Interviewer: A loop leucine stands out at the site on our target, a barstar (barnase inhibitor) domain-containing protein from Pseudomonadota.

The target sequence is: MLLQTVRPNIVQAIRAFRVDDLLSAAQDLGHHFLYANLSSAQTKQEVLEGIAQAFLFPPHFGKNLDALHDCMTDLVNKSGSQSGFVVVLEQLPDSPRFDREAREQLLDVFRDAADFWGERKIPFRCFYSFQ

The starting minibinder, 94 residues long, is: DDAELRRLAAEYLQVAQIYGLFFQRNPELNRVRRELAKVIAGVLSSPDPDVSEADRAAIRRYAEEILRLLEGKESRPARAVKEILNRILRALDQ

Predicted structure:
């Protein structure tokens, strides 16, 4: 219901949605729910590390945007059955060491991931908020 | 060999990822989640089909700690995590 009003492959700000409502909607649709709280991060490296820890990326994860893209397009779906993803990036920093350009570069990775999964007919919705 | 244990360990990583919000709202639980995930990632990256006694012991220790922290919790995430961890403990006993 909640996610039925949101395009299936999109990156958008959390405006009217609460994280718990997004979780409930993902559960109702059988989608994987990937959540990262980034409130302690102030730099790009800290943001990348926070995402990697929250999503349990492999230990060899390079802390760069290309490595992030690889991980987001290699998300585990071992059953082979169609599912979907709801990704929540809560409290992205807005600071001199993680400015608007860095934020947009990060979000572009998630937009590319949404397109990758969309080409495969798998919903991928990413929601974000700022500190 | 330890094929069943390795399969269950991979399933734990999936469950732990899916219910990440649940873990992140419980800091002590989330710390042990990350420690167990590190051990399992090492196990699954090894070409050795057998799991070392050191890794088996670490998996048991962290699994038991998570189960202790979840004692009495009956939410959907708690039940899912307890279920997979109990299966892992049974596999370790074989």
């Amino acid at each position: 219901m909640l996610l039925q009003t949101v395009r299936p492959n999109i990156v958008q700000a959390i405006r009217a949605f609460r994280v718990d409502d997004l979780l409930s909607a993902a559960q109702d649709l059988g989608h994987h729910f990937l959540y990262a709280n980034l409130s302690s991060a102030q730099t790009k490296q800290e943001v990348l590390e926070g995402i990697a820890q929250a999503f349990l990326f492999p230990p060899h994860f390079g802390k760069n945007l290309d490595a992030l893209h690889d991980c987001m397009t290699d998300l585990v779906n071992k059953s082979g059955s169609q599912s979907g993803f709801v990704v929540v990036l809560e409290q992205l920093p807005d600071s001199p060491r993680f400015d608007r350009e860095a934020r947009e570069q990060l979000l572009d990775v998630f937009r590319d991931a949404a397109d990758f999964w969309g080409e495969r007919k798998i919903p991928f919705r990413c929601f974000y908020s700022f500190q | 060999d330890d094929a069943e244990l390795r399969r269950l360990a991979a399933e734990y990583l999936q469950v732990a990822q899916i219910y990440g919000l649940f873990f992140q709202r419980n800091p002590e639980l989330n710390r042990v989640r990350r420690e167990l995930a590190k051990v399992i990632a090492g196990v699954l990256s090894s070409p050795d089909p057998d799991v070392s006694e050191a890794d088996r012991a670490a998996i048991r220790r962290y699994a038991e700690e998570i189960l202790r922290l979840l004692e009495g919790k009956e939410s959907r995430p708690a039940r899912a995590v307890k279920e997979i961890l109990n299966r892992i403990l049974r596999a370790l006993d074989q």

How does the binder meet that leucine?

Designer: That is target Leu56, and Arg33 and Ala37 on the binder's second helix rest against it. Arg33 also hydrogen-bonds to the backbone of target Ala54. From the binder's first helix, Gln17 and Gln24 bond to the target backbone, Leu21 lies against target Val19 and Tyr35, and Arg25 forms a salt bridge with target Asp20. All structures and binding effects here are computed, and none has been measured.

Interviewer: Call the best design so far the parent. What would you expect if Gln14Asp/Ala41Asn were applied to it?

Designer: Expect much stronger binding. On the first helix, Gln14 has no stable partner, whereas Asp14 hydrogen-bonds to target Ser79. On the second, Ala41 only grazes target Pro59, whereas Asn41 bonds to the backbone of target Leu56 and meets Pro58. Binder Gln17 also gains contacts with target His32 and Leu56. Short polar groups seem to suit these loops, though the credit cannot be divided. Both mutations carry forward.

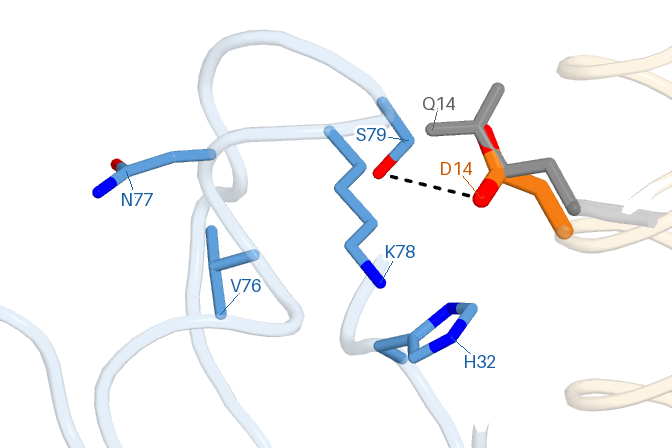
Gln14Asp near target His32, Lys78 and Ser79, with the old side chain gray, the new one orange and target residues blue. The close-ups each come from a single predicted structure, whose polar contacts are dashed; the text goes by what most predictions agree on, which may be fewer bonds.

Interviewer: Quick check on Gln24Val/Arg25Tyr: gain, loss, or wash?

Designer: A large predicted loss, with no reliable placement of the binder. Valine's side chain cannot replace Gln24's hydrogen bonds to the backbone of target Tyr35 and Asn37, and tyrosine lacks the charge to pair with target Asp20. Either change could contribute.

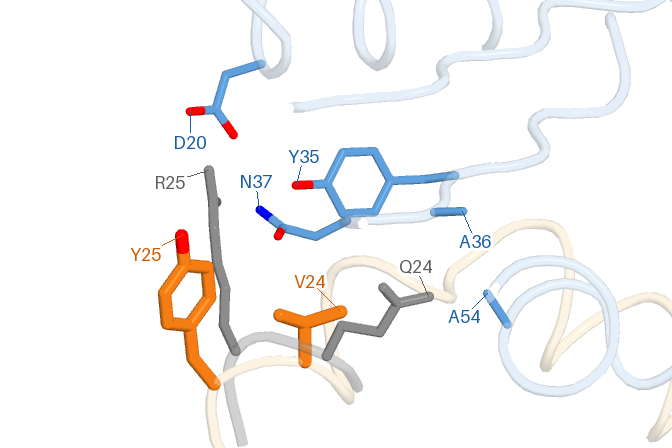
Gln24Val/Arg25Tyr laid onto the parent's pose, near target Asp20, Tyr35 and Asn37.

Interviewer: Could Arg25Thr/Arg33Pro give the binder a tighter hold?

Designer: No, a far looser hold is predicted, and the bound arrangement becomes uncertain. The arginines that engage target Asp20, Ala54 and Leu56 are both gone. Proline, lacking a backbone amide hydrogen, may also distort the second helix.

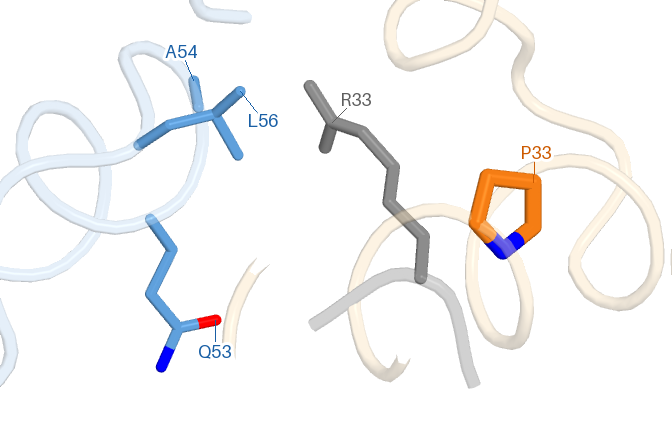
Arg33Pro beside target Gln53, Ala54 and Leu56.

Interviewer: Up, down, or flat: binding after Asp14Gln/Arg76Ser?

Designer: Sharply down, in the prediction. Gln14 touches target His32 but gives up the bond to Ser79. On the binder's fourth helix, Arg76 only brushes target Gln27, and serine finds no partner. I suspect the loss of aspartate matters more, although this variant does not isolate it.

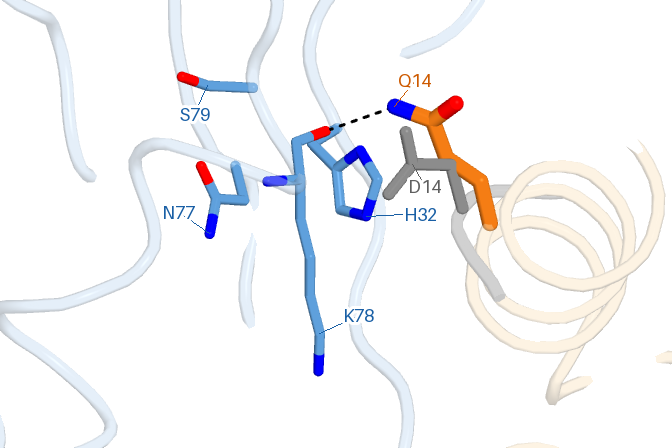
Asp14Gln with target His32, Asn77, Lys78 and Ser79.

Interviewer: What would you expect from Ile18Pro/Leu21Lys?

Designer: Expect much weaker binding. No dependable complex emerges. In the parent, Ile18 rests on target His32, and Leu21 on target Val19, Asp20 and Tyr35. Proline may disrupt the helix carrying both, so this says little about lysine alone.

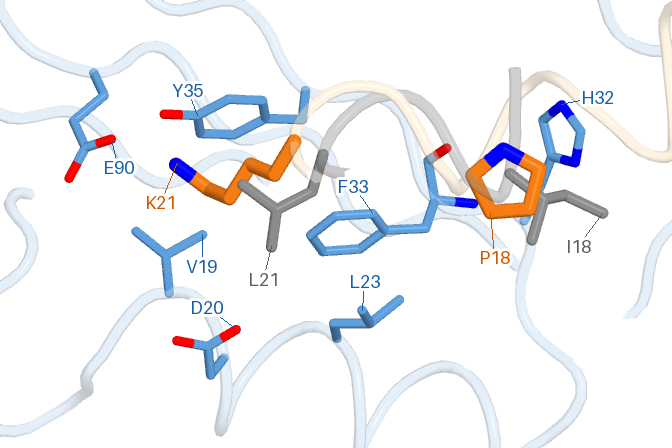
Ile18Pro/Leu21Lys laid onto the parent's pose, near target Val19, Asp20, His32 and Tyr35.

Interviewer: Is Arg33Lys/Asn41His a gain, a loss, or a wash?

Designer: A predicted loss. Lys33 stays against target Leu56 but lacks arginine's bond to the backbone of target Ala54. His41 keeps the bond to target Leu56 and spreads across Phe57, Pro58 and Pro59, while binder Gln24 loses its backbone bonds. The added packing apparently does not repay the missing hydrogen bonds.

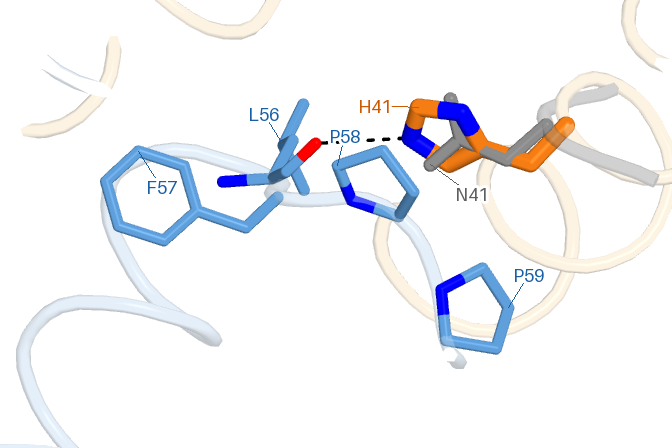
Asn41His alongside target Leu56, Phe57, Pro58 and Pro59.

Interviewer: Could Ile18Asn/Ala37Val tighten the hold?

Designer: No, the modelled hold is far looser. Asn18 trades packing against target His32 for hydrogen bonds to it and the Phe33 backbone, and Val37 still meets target Leu56. But binder Asp14 loses its bond to target Ser79, and binder Arg33 its bond to target Ala54. The new side chains may shift the fit at those residues' expense.

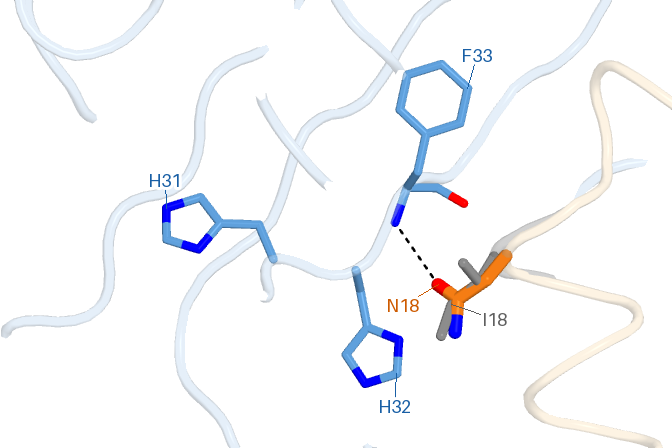
Ile18Asn beside target His31, His32 and Phe33.

Interviewer: Up, down, or flat after Ile18Phe/Arg33Glu?

Designer: Predicted binding is far down, and the binder's position is unresolved. Phenylalanine may crowd target His32, where isoleucine fits, while glutamate cannot donate arginine's hydrogen bond to the backbone of target Ala54.

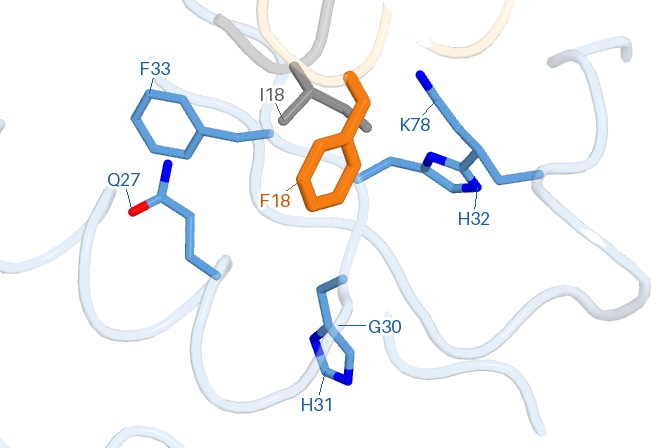
Ile18Phe near target Gln27, His32 and Phe33.

Interviewer: What should we expect with Leu13Phe/Ser45Met?

Designer: Expect stronger binding. Leu13, on the first helix, hardly reaches target Leu56, but Phe13 lies against both Leu56 and Lys78. Ser45, on the second helix, has no lasting contact, while Met45 reaches target Pro58 and His60. The larger nonpolar side chains plausibly fill space beside the loops. This variant becomes the parent.

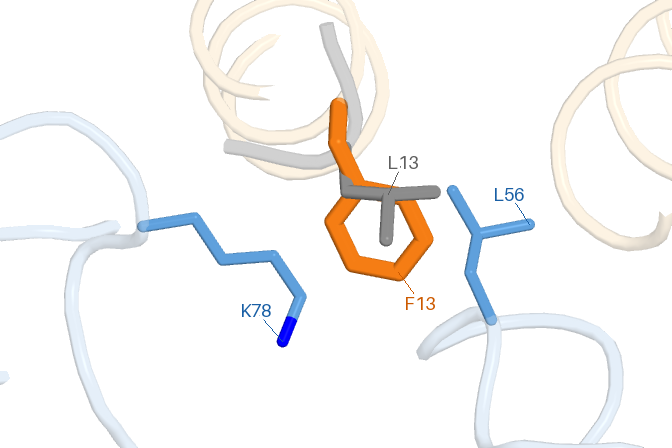
Leu13Phe with target Leu56 and Lys78.

Interviewer: Quick check on Leu21Arg/Arg25Asn/Arg34Ser: gain, loss, or wash?

Designer: A predicted gain. Arg21 keeps leucine's packing against target Val19 and Tyr35 and takes over the salt bridge to Asp20, leaving binder Asn25 free. Arginine's long stem and charged tip seem to do both jobs from one position. Ser34 gives up a contact with target Gln53, and binder Asp14 gains one with target His32. All three mutations pass into the new parent.

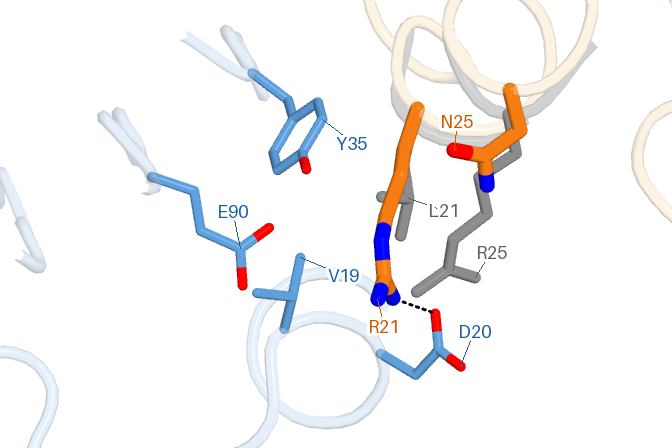
Leu21Arg/Arg25Asn near target Val19, Asp20 and Tyr35.

Interviewer: Could Asp14Ala/Ile18Asn give a tighter hold?

Designer: No, a looser one is predicted. In this parent, Asp14 nestles against target His32, Asn77 and Lys78, bonding to Ser79 and the loop backbone. Alanine keeps none of that. Asn18 exchanges packing on target His32 for a bond to the Phe33 backbone, apparently too little to compensate.

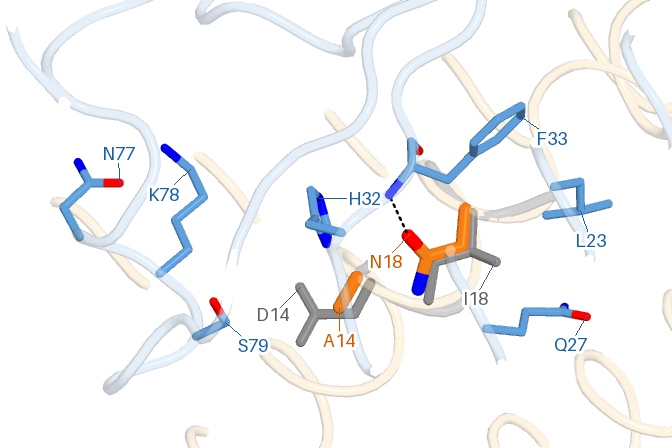
Asp14Ala/Ile18Asn with target His32, Phe33, Lys78 and Ser79.

Interviewer: Up, down, or flat: binding after Asp14Ser/Arg21Pro/Asn25Arg?

Designer: Steeply down, as modelled. Ser14 lets go of the target's Ser79 loop. Pro21 touches target Leu23, Phe33 and Tyr35 but cannot pair with Asp20, and restoring binder Arg25 does not recover that bridge. Binder Gln17 also loses its bond to the backbone of target Phe55, suggesting a disturbance along the helix.

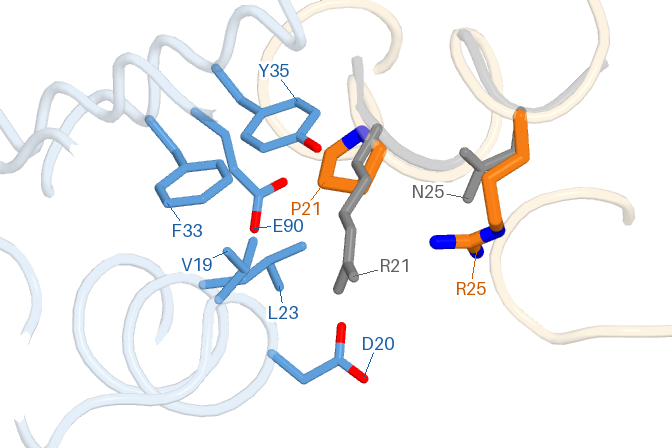
Arg21Pro/Asn25Arg near target Asp20, Leu23, Phe33 and Tyr35.

Interviewer: What would you expect from Asp14Tyr/Leu44Glu?

Designer: Expect much weaker binding. Tyr14 retains only the contact with target His32, its ring probably too bulky for aspartate's place by the loop. On the second helix, Leu44 leans on target Lys78, which Glu44 scarcely reaches. Opposite charges do not guarantee a salt bridge.

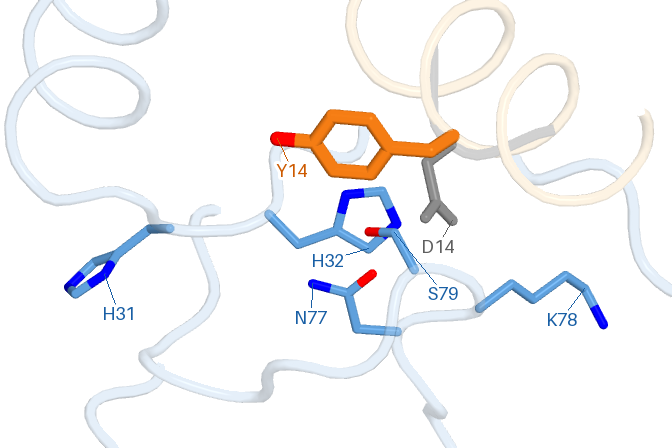
Asp14Tyr beside target His32, Lys78 and Ser79.

Interviewer: Gain, loss, or wash for Phe13Leu/Arg21Pro?

Designer: A large computed loss. Leu13 loses target Lys78 and only skims Leu56. Pro21 again finds nonpolar neighbours but forfeits the bridge to target Asp20. Binder Asp14, although unchanged, loses some of its loop contacts, perhaps because the helix sits differently.

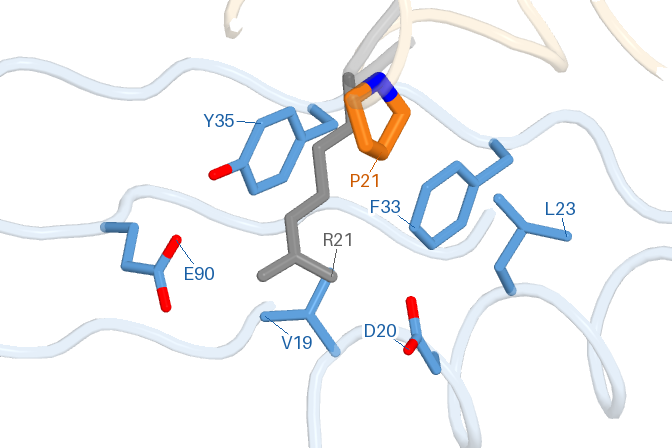
Arg21Pro with target Asp20, Leu23, Phe33 and Tyr35.

Interviewer: Could Phe13Leu/Gln17Ile tighten the hold?

Designer: No, it is predicted to loosen greatly. Leu13 this time keeps target Lys78 and loses Leu56. Ile17 preserves glutamine's packing against target His32, Leu34 and Leu56, but cannot hydrogen-bond to His32 or the Phe55 backbone. That spot seems to need a polar tip as well as bulk.

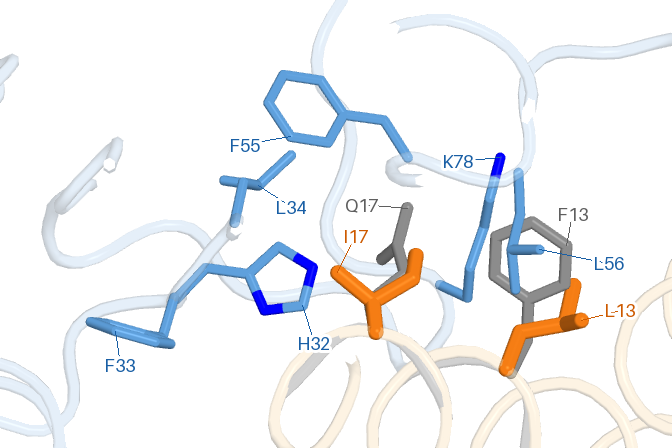
Phe13Leu/Gln17Ile near target His32, Leu34, Phe55, Leu56 and Lys78.

Interviewer: Up, down, or flat after Gly20Glu/Arg21Tyr?

Designer: Far down, by prediction, with the binder in a different pose. Gly20 sits just at the edge of target Tyr35, where there may be no room for glutamate, and tyrosine removes the charge facing target Asp20. Neither new residue settles against the target.

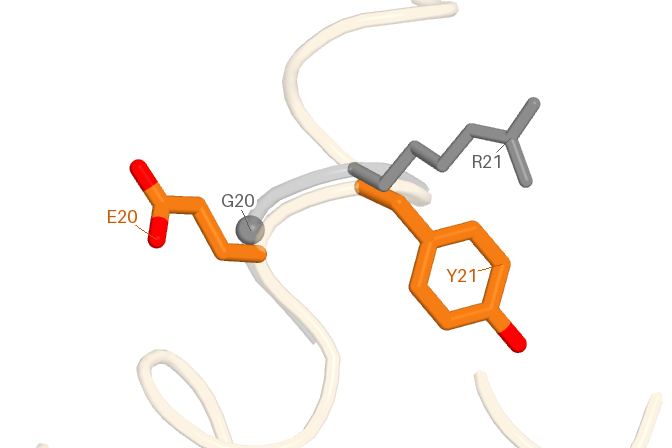
Gly20Glu/Arg21Tyr with the parent laid onto the new pose and no target residue close enough to draw.

Interviewer: What would you expect with Tyr19Thr/Arg21Leu?

Designer: Expect much weaker binding. Tyr19, on the first helix, lies against target Leu23 and hydrogen-bonds to Gln27, while the shorter threonine does neither. Leu21 keeps the packing on target Val19 and Tyr35, but with asparagine at binder position 25, no arginine remains to pair with target Asp20. Binder Gln24 also loses its backbone bonds.

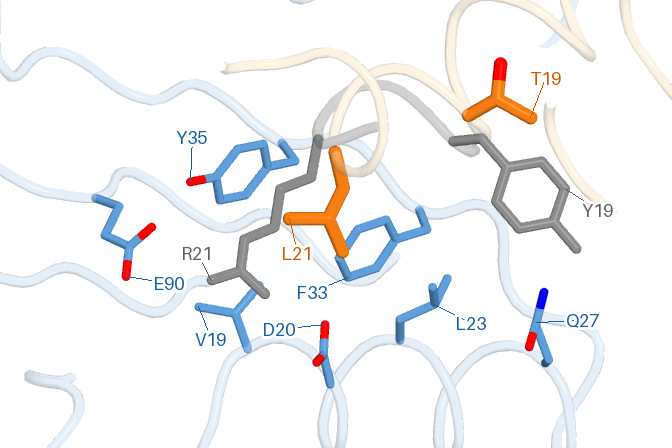
Tyr19Thr/Arg21Leu near target Asp20, Leu23, Gln27 and Tyr35.

Interviewer: Quick check on Glu11Asp/Asp14Ile/Gln17His: gain, loss, or wash?

Designer: A heavy predicted loss, with no trustworthy complex to inspect. Glu11 only grazes target Ser79, so I suspect the other two mutations. Isoleucine cannot make aspartate's bonds to that loop, and histidine may not match glutamine's reach toward target His32 and Phe55.

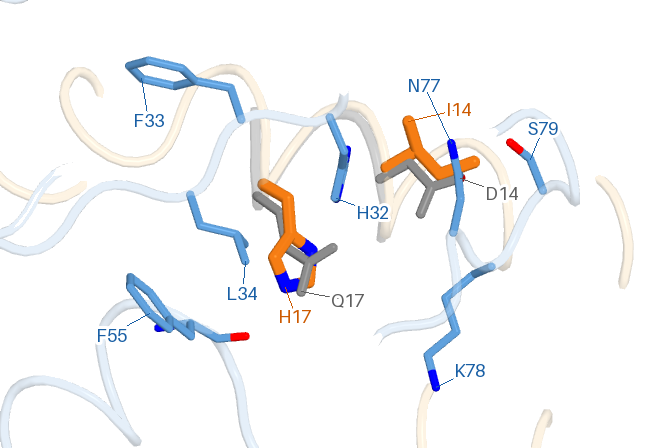
Asp14Ile/Gln17His laid onto the parent's pose, near target His32, Phe55 and Ser79.

Interviewer: Could Asp14Tyr/Tyr19Gln give a tighter hold?

Designer: No, the computed hold is much looser. Tyr14 meets target His32 without aspartate's loop bonds, and Gln19 loses target Leu23 and Gln27. Binder Gln17 also drops its bond to target Phe55. A new contact between binder Lys38 and target Pro59 seems a poor exchange.

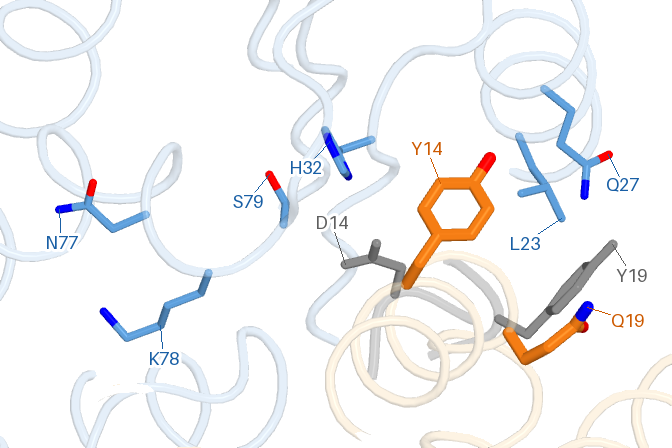
Asp14Tyr/Tyr19Gln with target Leu23, Gln27, His32 and Ser79.

Interviewer: Which design comes out best overall?

Designer: The one carrying Leu13Phe/Gln14Asp/Leu21Arg/Arg25Asn/Arg34Ser/Ala41Asn/Ser45Met. It is predicted to bind far better than the start, and its interface is modelled with confidence.

Its sequence is: DDAELRRLAAEYFDVAQIYGRFFQNNPELNRVRSELAKVINGVLMSPDPDVSEADRAAIRRYAEEILRLLEGKESRPARAVKEILNRILRALDQ

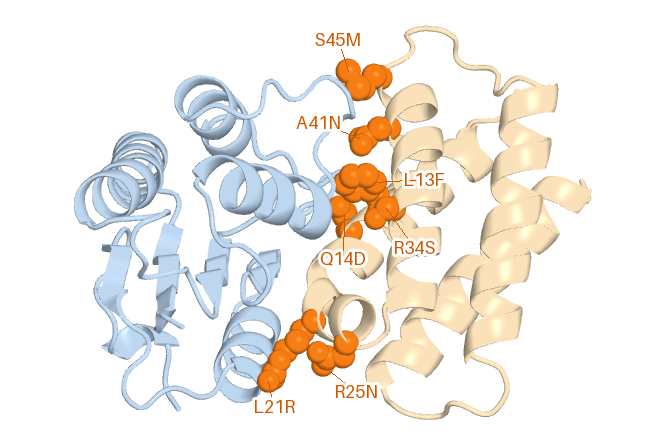
The whole final complex, with the target pale blue, the binder pale orange and side chains that differ from the start as orange spheres.

Interviewer: So what does this target want from a binder?

Designer: The predictions favor polar side chains that reach the target's backbone: binder Asp14 at target Lys78 and Ser79, Gln17 at target Phe55, Gln24 at target Tyr35 and Asn37, Arg33 at target Ala54, and Asn41 at target Leu56.

Around those bonds they favor close packing, with binder Phe13 spanning target Leu56 and Lys78, helped by binder Ala37 and Leu44. Binder Ile18 covers target His32, and binder Tyr19 reaches target Leu23 and Gln27. Arginine at binder position 21 supplies both packing and a charge for target Asp20. The role of binder Met45 is less certain, since its contacts do not persist in the final model.

They disfavor prolines in the contacting helices, replacing Asp14, and trading bonds to the target backbone for extra bulk. Because every variant combines mutations, each preference for a single position remains an inference.